# Designing a minibinder against a putative adenylate kinase

The target is a putative adenylate kinase from Euryarchaeota.

Target sequence: MDIALTGTPGTGKTSVANILKRALPDFNVVHLNEFLIDKKLYEGRDEKRDSYMVDVDRLRKEVKRYFKSKEDLIFEGHLSHYLDADLVIVLRTNPKILKKRLESKGYSKEKVRENVEAEALDVILIESLEIHEGKVREINTTNISVLDAAGKVKDIIMGRGDYEPGKIDWSEDFF

Starting binder: QKEEAREIAKELIPEFKEILRNSVKKGIKKNEKAKIDIDSPFASYKLGEEERELLERLRELIKKLQ

Backbone model:
């Protein structure tokens, strides 16, 4: 079973994935941003923004090649829903809370605004739903611990609980 | 005036989401490659003129609400 753990930057994906390394020892957790940088799976840098630019079709193909003989993979990252997966889990965080988290991580004001907008406008959810019909689940991480969020991911993997997508609407929280 | 801006924004957000959904769907079907900023995926999104104009209008409304 191959799992994509995705969500806007700042929704807690990396922290949850680190818990899952211990909570799901039979799964191989891959931090996708680290993998793509290490394997130079980027098209270049945007020097103005100090960012890597990634071709998602190339990323998908190279990930498939590198992991073709492995099972039970969790790909963590906000690009992971572009990969082939059996299950896609989208972490969601209230945009006002997300703003505070990203600022504390030292994101530029421009990148904070862009990611807050992305979360408020459901960008990663919409992409996940269009790419992976019937495979998407959502978790609201706004006011829960990393441990509790990891428990919800584990429940989804075990087929427990109701995490159907489309129940979270941040339209009022954008203001 | 803030109430008016909020009402307009509430109407524009669903419209933007629908336009975005169609844009993503077109990209997948045409096998178009996307180059995405690793730190800010939305910033790299290849928005058409319609999406860009709507997003800018939404941004202006949000400024009025702050």
């Amino acid at each position: 079973m191959d799992i994509a753990l995705t969500g806007t930057p700042g929704t807690g994906k990396t922290s949850v994935a680190n818990i899952l390394k211990r909570a799901l020892p039979d799964f191989n957790v891959v931090h996708l941003n680290e993998f793509l940088i290490d394997k130079k799976l980027y098209e270049g840098r945007d020097e103005k923004r100090d960012s890597y630019m990634v071709d998602v079709d190339r990323l998908r193909k190279e990930v498939k090649r590198y992991f073709k003989s492995k099972e039970d993979l969790i790909f963590e990252g906000h690009l992971s829903h572009y990969l082939d997966a059996d299950l896609v889990i989208v972490l969601r965080t209230n945009p006002k809370i997300l703003k505070k988290r990203l600022e504390s991580k030292g994101y530029s004001k421009e990148k904070v605004r862009e990611n807050v907008e992305a979360e408020a406008l459901d960008v990663i959810l919409i992409e996940s739903l269009e790419i992976h019909e019937g495979k998407v689940r959502e978790i609201n991480t706004t006011n829960i611990s990393v441990l509790d969020a990891a428990g919800k991911v584990k429940d989804i993997i075990m087929g427990r609980g109701d995490y159907e997508p489309g129940k979270i609407d941040w339209s009022e929280d954008f203001f | 005036q803030k109430e008016e801006a909020r009402e307009i924004a509430k109407e524009l957000i669903p419209e933007f989401k629908e336009i975005l959904r169609n844009s993503v769907k077109k990209g997948i079907k045409k096998n178009e490659k996307a180059k995405i900023d690793i730190d800010s995926p939305f910033a790299s999104y290849k928005l058409g003129e319609e999406e860009r104009e709507l997003l800018e209008r939404l941004r202006e409304l949000i400024k009025k609400l702050q």

All structures and changes in binding described here are computed predictions, not measurements.

## Round 1: Ile38→Val/Leu55→Ala

The binder's loop residue Ile38 rests against the target's Asn33, Leu36, Ile37 and Tyr52, while Leu55, in its second helix, only grazes the target. What happens when both shrink?

Predicted affinity decreases, so the starting design remains the parent for further substitutions. Val38 keeps its backbone hydrogen bonds and reaches target Val54 but loses side-chain contact with Asn33 and Ile37; Ala55 has no stable partner. Looser packing at either position could be responsible.

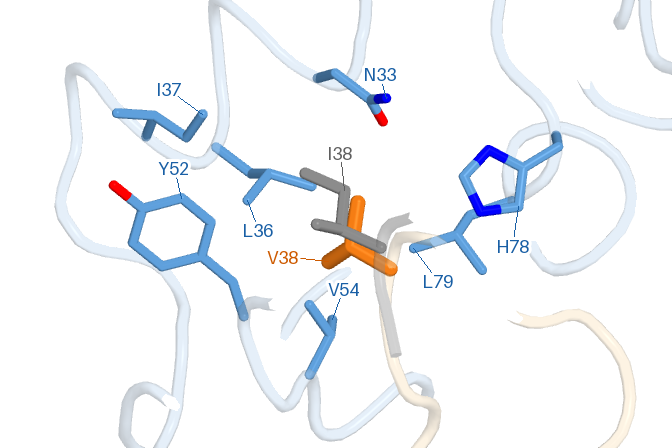
Ile38→Val near target Asn33, Leu36, Ile37 and Tyr52, with the old side chain gray, the new one orange and target residues blue. In every panel, a dashed line is a polar contact in that particular model; only those that persist from model to model count as bonds in the text.

## Round 2: Phe16→Arg

Phe16, in the binder's first helix, lies against target Leu121. Can arginine take its place?

The substitution is predicted to impair binding. Arg16 cannot be placed with confidence, so its contacts are unknown, but a charged group plausibly suits this hydrophobic spot poorly.

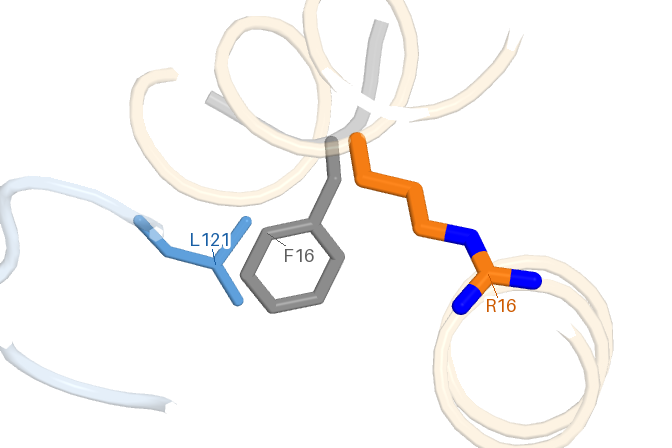
Phe16→Arg beside target Leu121.

## Round 3: Lys35→Arg

On the binder's strand, Lys35 touches target Glu43. Does a different positive side chain matter?

Predicted affinity holds steady, and the parent stays. Arg35 touches the same glutamate, as might be expected of two long, similarly charged residues.

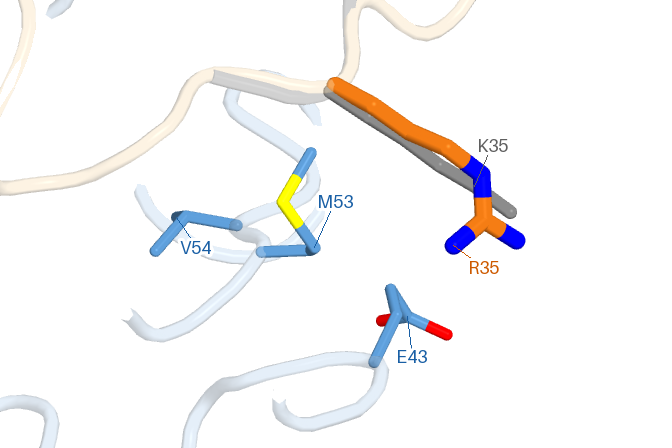
Lys35→Arg with target Glu43, Met53 and Val54.

## Round 4: Ala43→Val

The binder's loop residue Ala43 meets target Glu114. What does a branched side chain do here?

Predicted binding is about the same, and alanine stays. Val43 finds no lasting partner, suggesting that the Glu114 contact contributes little.

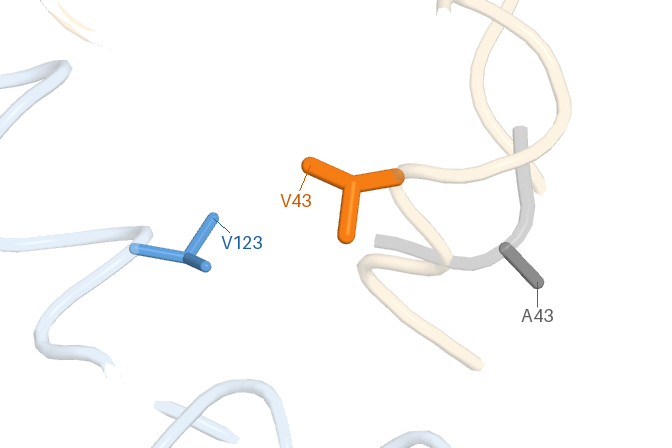
Ala43→Val near target Val123, with the old binder overlaid on the new pose.

## Round 5: Lys17→Leu/Lys25→Asn

In the binder's first helix, Lys17 forms salt bridges with target Asp122 and Asp169 and touches Leu121 and Ile126; Lys25 brushes Glu130. How does the design fare without these two charges?

Predicted affinity falls, and both lysines stay. Leu17 contacts target Leu121, Ser171 and Phe174, and Asn25 meets Ile126. The helix seems to shift, as binder Arg6 and Ala9 leave target Phe175. Losing Lys17's salt bridges is a likely cause, though the substitutions are not separated.

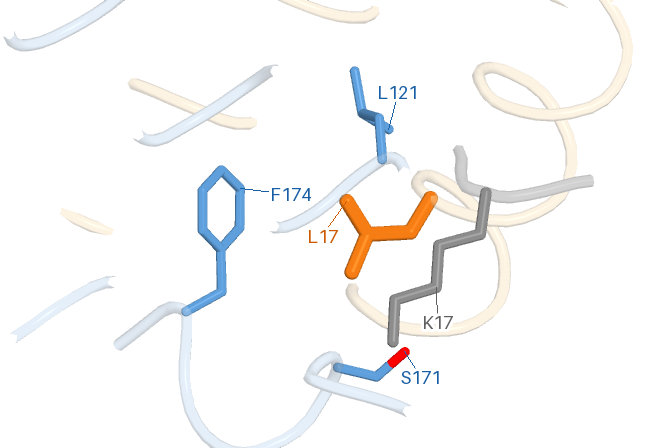
Lys17→Leu with target Leu121, Ser171 and Phe174, the old binder overlaid on the new pose.

## Round 6: Lys10→Phe/Phe16→His

Binder Lys10 pairs with target Glu172, and binder Phe16 leans on target Leu121. What if the first becomes aromatic and the second more polar?

The pair is predicted to impair binding and is dropped. Phe10 touches target Ser171 and Glu172 but cannot form a salt bridge, while His16 scarcely reaches Leu121. Either may matter, although rounds 2 and 6 both fit a preference for a hydrophobic residue at 16.

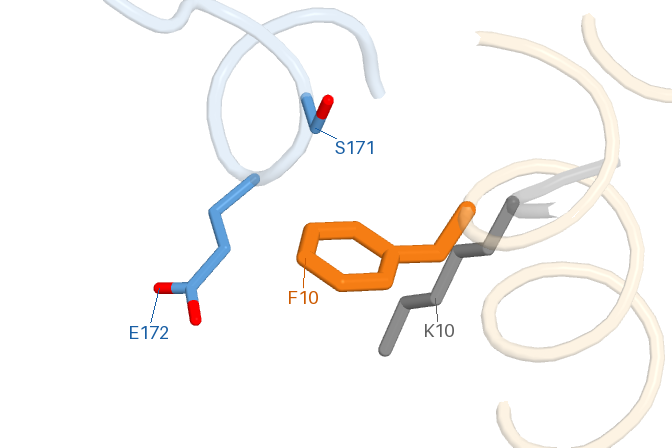
Lys10→Phe beside target Ser171 and Glu172.

## Round 7: Ile36→Val/Tyr45→Gln

The binder's Ile36 pairs its backbone with target Val54 and packs against Val56, Leu79 and Tyr82. Its loop residue Tyr45 lies on target Glu127. What follows from making both smaller?

Predicted affinity increases, and this design becomes the parent. Val36 keeps all those contacts except Tyr82, and Gln45 hydrogen-bonds to Glu127. Valine suits strands, and an amide complements a carboxylate, but neither substitution can be credited alone.

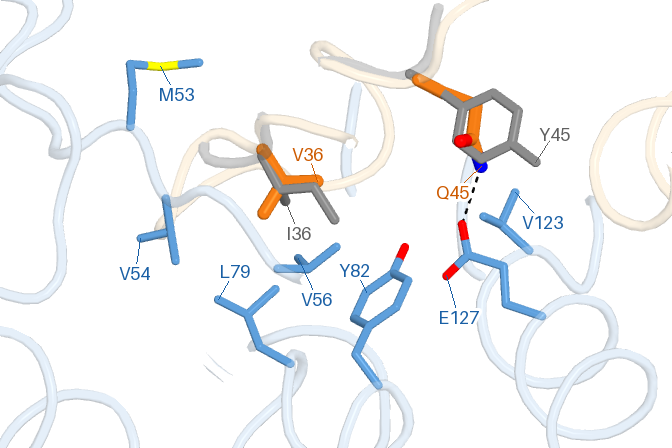
Ile36→Val/Tyr45→Gln with target Val54, Val56, Leu79, Tyr82 and Glu127.

## Round 8: Lys10→Arg/Arg21→Glu

Binder Lys10 and Arg21 form salt bridges with target Glu172 and Glu130, respectively. What if one keeps its charge and the other reverses it?

There is no appreciable change in predicted affinity, so the parent stands. Arg10 preserves its bridge, whereas Glu21 puts a negative charge beside Glu130. The bridge from position 21 appears dispensable, unless the two changes offset each other.

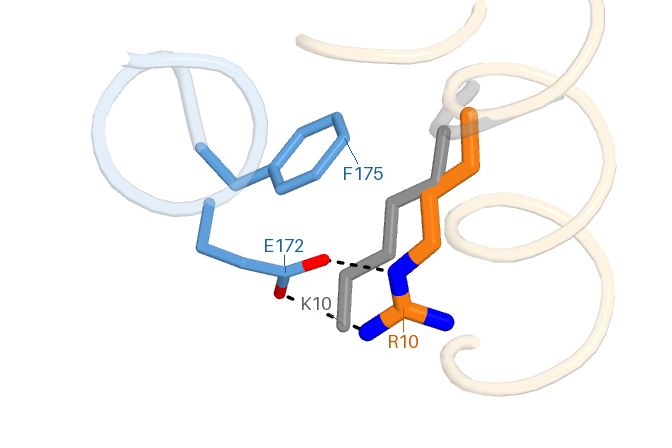
Lys10→Arg with target Glu172 and Phe175.

## Round 9: Lys25→Tyr/Ile62→Gln

Binder Lys25 is barely within reach of target Glu130, while Ile62, in the binder's second helix, contacts target Phe174 and Phe175. How do tyrosine and glutamine compare?

Predicted binding stays level, and neither is adopted. Tyr25 remains peripheral. Gln62 still touches both rings and hydrogen-bonds to the Phe174 backbone, which may compensate for its polarity.

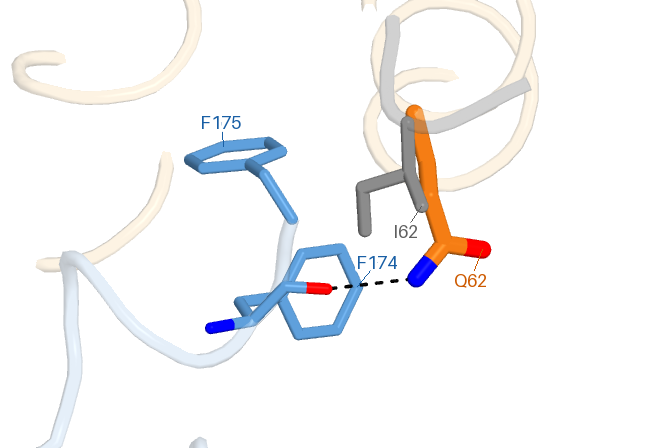
Ile62→Gln against target Phe174 and Phe175.

## Round 10: Arg21→Ser/Gln45→Asn

The binder's Arg21 contacts target Ile126 and Glu130, and its Gln45 hydrogen-bonds to target Glu127. Does their length matter?

The shorter pair leaves predicted affinity essentially unchanged and is not kept. Ser21 hydrogen-bonds to Glu130, while Asn45 loses steady contact. Gln45's hydrogen bond is therefore an uncertain explanation for round 7.

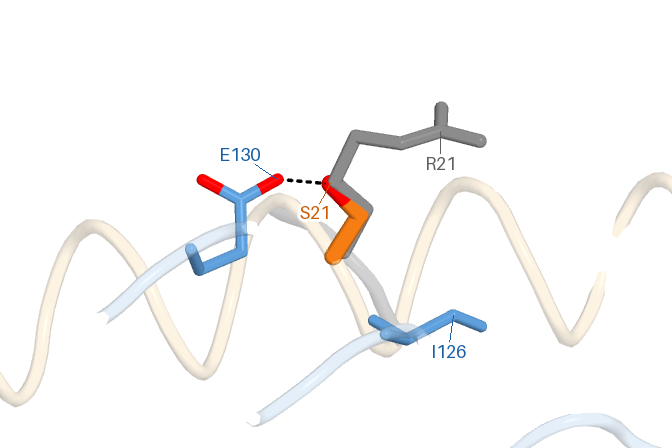
Arg21→Ser near target Ile126 and Glu130.

## Round 11: Lys46→Arg

The binder's loop residue Lys46 has no consistent partner on the target. What does arginine do there?

Predicted affinity barely moves, so lysine stays. Arg46 hydrogen-bonds to target Tyr82 and forms a salt bridge with Glu127, but binder Gln45 loses its bond to that glutamate. One polar interaction may simply replace another.

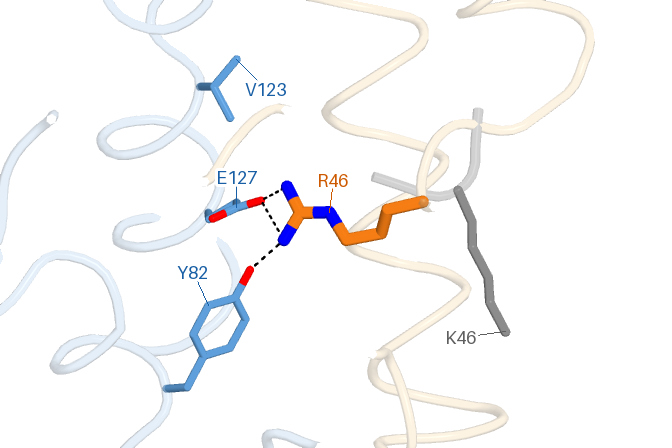
Lys46→Arg with target Tyr82, Val123 and Glu127.

## Round 12: Ile62→Met

Binder Ile62 sits against target Phe174 and Phe175. Would flexible methionine behave differently?

Binding is predicted to be comparable, and isoleucine is retained. Met62 reaches both rings, as Gln62 did, so this site seems to accept several side chains of moderate size.

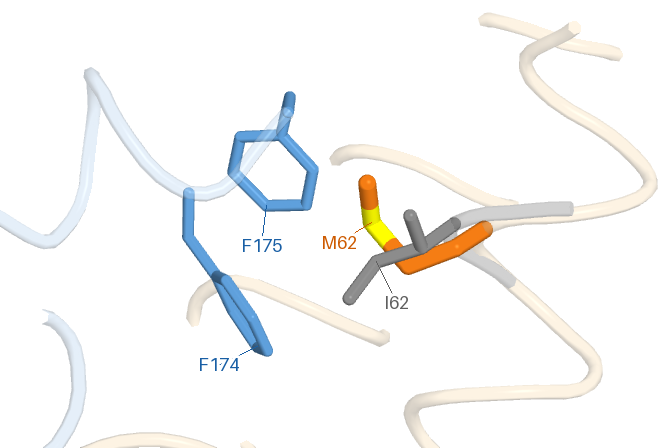
Ile62→Met against target Phe174 and Phe175.

## Round 13: Arg6→Tyr/Ala43→Lys

Arg6, early in the binder's first helix, touches target Phe175, and binder Ala43 touches target Glu114. What comes of a ring at one and a charge at the other?

Predicted affinity is much as before, and the parent continues. Tyr6 keeps Phe175 and hydrogen-bonds to target Glu172. Lys43 forms a salt bridge with target Asp46 but sits near the positive Arg49, so attraction and repulsion may cancel.

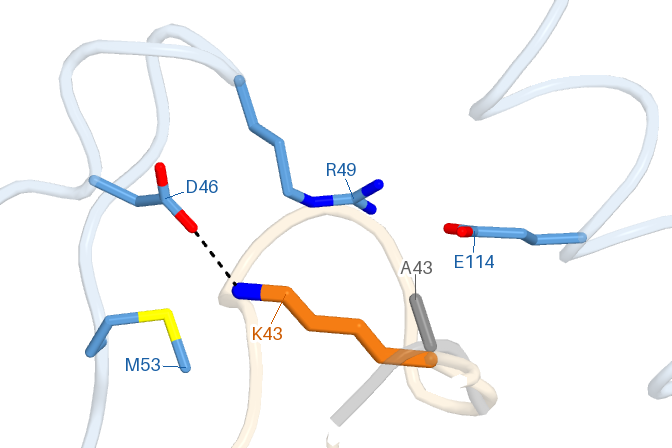
Ala43→Lys among target Asp46, Arg49 and Glu114.

## Round 14: Ile13→Thr/Val36→Phe

In the binder's first helix, Ile13 contacts target Leu121, Ser171 and Phe174; on its strand, Val36 contacts target Val56 and Leu79. What if the first shrinks and the second grows?

Predicted affinity decreases, and both are discarded. Thr13 retains only Leu121. Phe36 adds target Tyr82, while binder Pro41 and Phe42 lose target His78 and Leu121, respectively. Lost hydrophobic packing at 13, crowding at 36, or both could explain the result.

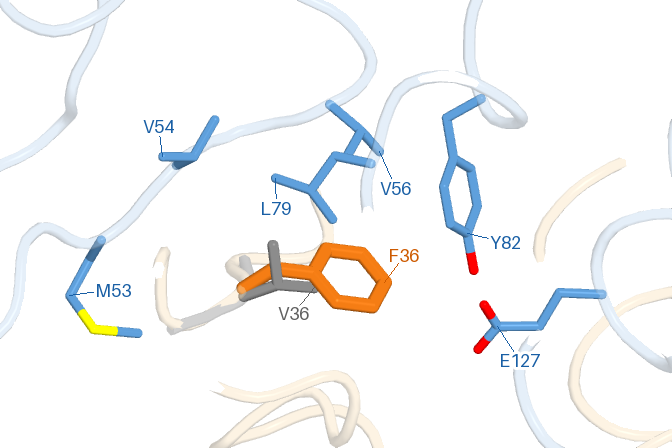
Val36→Phe with target Val54, Val56, Leu79 and Tyr82.

## Round 15: Ala34→Leu/Lys35→Val

Just before the binder's strand, Ala34 makes a backbone hydrogen bond with target Val56; its neighbor Lys35 touches target Glu43. How do two hydrophobic replacements fare?

Together they are predicted to improve binding, giving a new parent. Leu34 keeps the backbone bond and packs against Val56 and Tyr82, while Val35 lies on target Met53 and Asp55. Binder Lys46 also engages target Tyr82 and Glu127. Added nonpolar contact and valine's strand preference probably reinforce the pairing, though their shares are unknown.

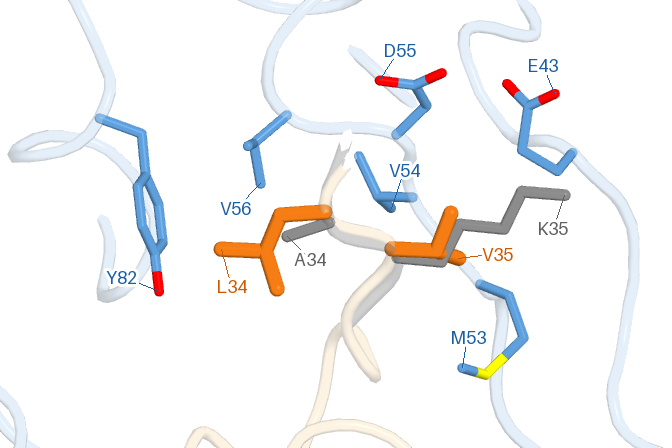
Ala34→Leu/Lys35→Val with target Met53, Asp55, Val56 and Tyr82.

## Round 16: Pro41→Ala

The binder's loop residue Pro41 nestles against target Pro9, His78 and Ile124. What happens without its ring?

Predicted affinity rises, and alanine is carried forward. Ala41 keeps only Ile124 of those partners, but its backbone hydrogen-bonds to target Asn115, and binder Ile38 gains a backbone bond to target Asn33. Unlike proline, alanine has a backbone NH to donate, which may help the loop settle.

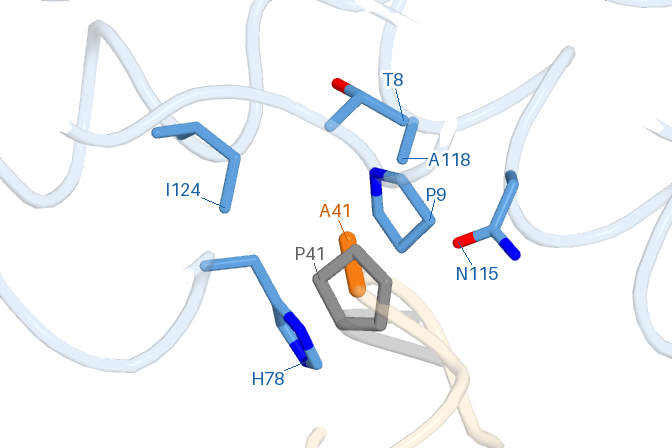
Pro41→Ala with target Pro9, His78, Asn115 and Ile124.

## Round 17: Ala41→Thr

Binder Ala41 bonds to target Asn115 through its backbone and touches Ile124. How does threonine compare?

This substitution is predicted to impair binding, so alanine remains. Thr41 keeps both interactions, adds a side-chain hydrogen bond to Asn115, and reaches target Ala118 and Val123. These extra contacts do not explain the decline; a branched side chain may strain a tight site.

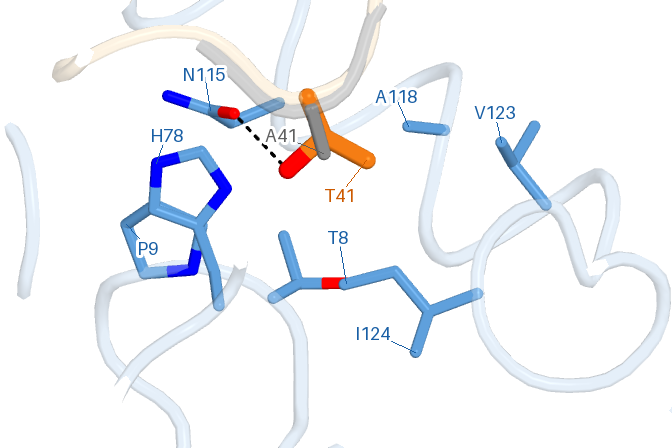
Ala41→Thr with target Asn115, Ala118, Val123 and Ile124.

## Round 18: Ile38→Ala/Ala41→Thr

Binder Ile38 packs against target Asn33, Leu36, Ile37 and Tyr52, and binder Ala41 against target Ile124. What if threonine at 41 accompanies a smaller residue at 38?

Predicted affinity decreases relative to the parent, which is retained. Ala38 preserves its backbone bonds but packs only against Tyr52, and Thr41 repeats its round 17 contacts. Since threonine alone is unfavorable, the cost of trimming Ile38 remains uncertain.

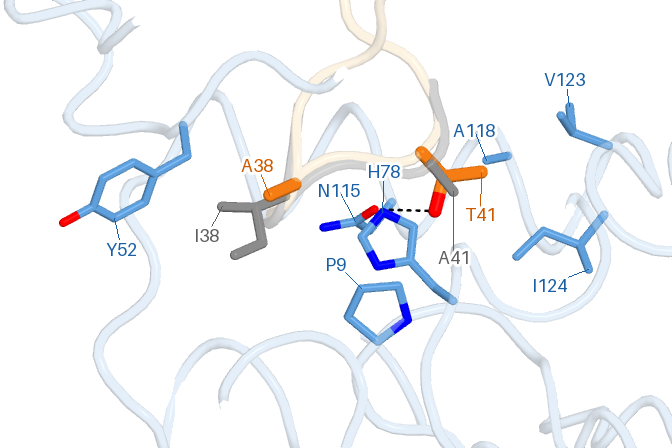
Ile38→Ala/Ala41→Thr with target Tyr52, His78, Asn115 and Ile124.

## The resulting design

The best design comes from round 16 and carries Ala34→Leu/Lys35→Val/Ile36→Val/Pro41→Ala/Tyr45→Gln. Its predicted affinity is far higher than the starting binder's, and its interface is modelled with confidence.

Final binder: QKEEAREIAKELIPEFKEILRNSVKKGIKKNEKLVVDIDSAFASQKLGEEERELLERLRELIKKLQ

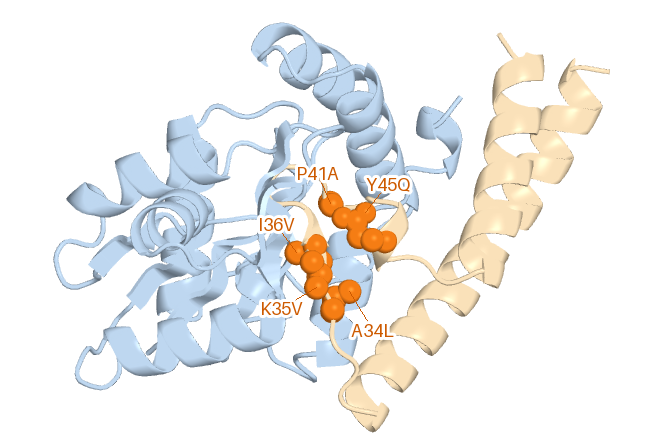
The final complex, with the target pale blue, the binder pale orange and side chains that differ from the start as orange spheres.

## What this target wants

The predictions favor a binder whose backbone pairs with target Tyr52, Val54 and Val56, supported by aliphatic side chains: leucine at 34, valine at 35 and 36, and isoleucine at 38. At binder position 41 they favor small alanine, with its backbone free to bond to target Asn115, over proline or threonine.

Along the first helix, they favor hydrophobic Ile13 and Phe16 against target Leu121, which binder Phe42 also touches, and positive residues at 10 and 17 facing target Glu172 and Asp122. Binder positions 6, 21, 25, 43, 46 and 62 appear more tolerant.

The changes to avoid, by these predictions, are polar residues at 13 or 16, lost charge at 10 or 17, a bulky ring at 36 and a shorter side chain at 38, although most of that evidence comes from paired substitutions. Extra contacts alone do not guarantee higher predicted affinity.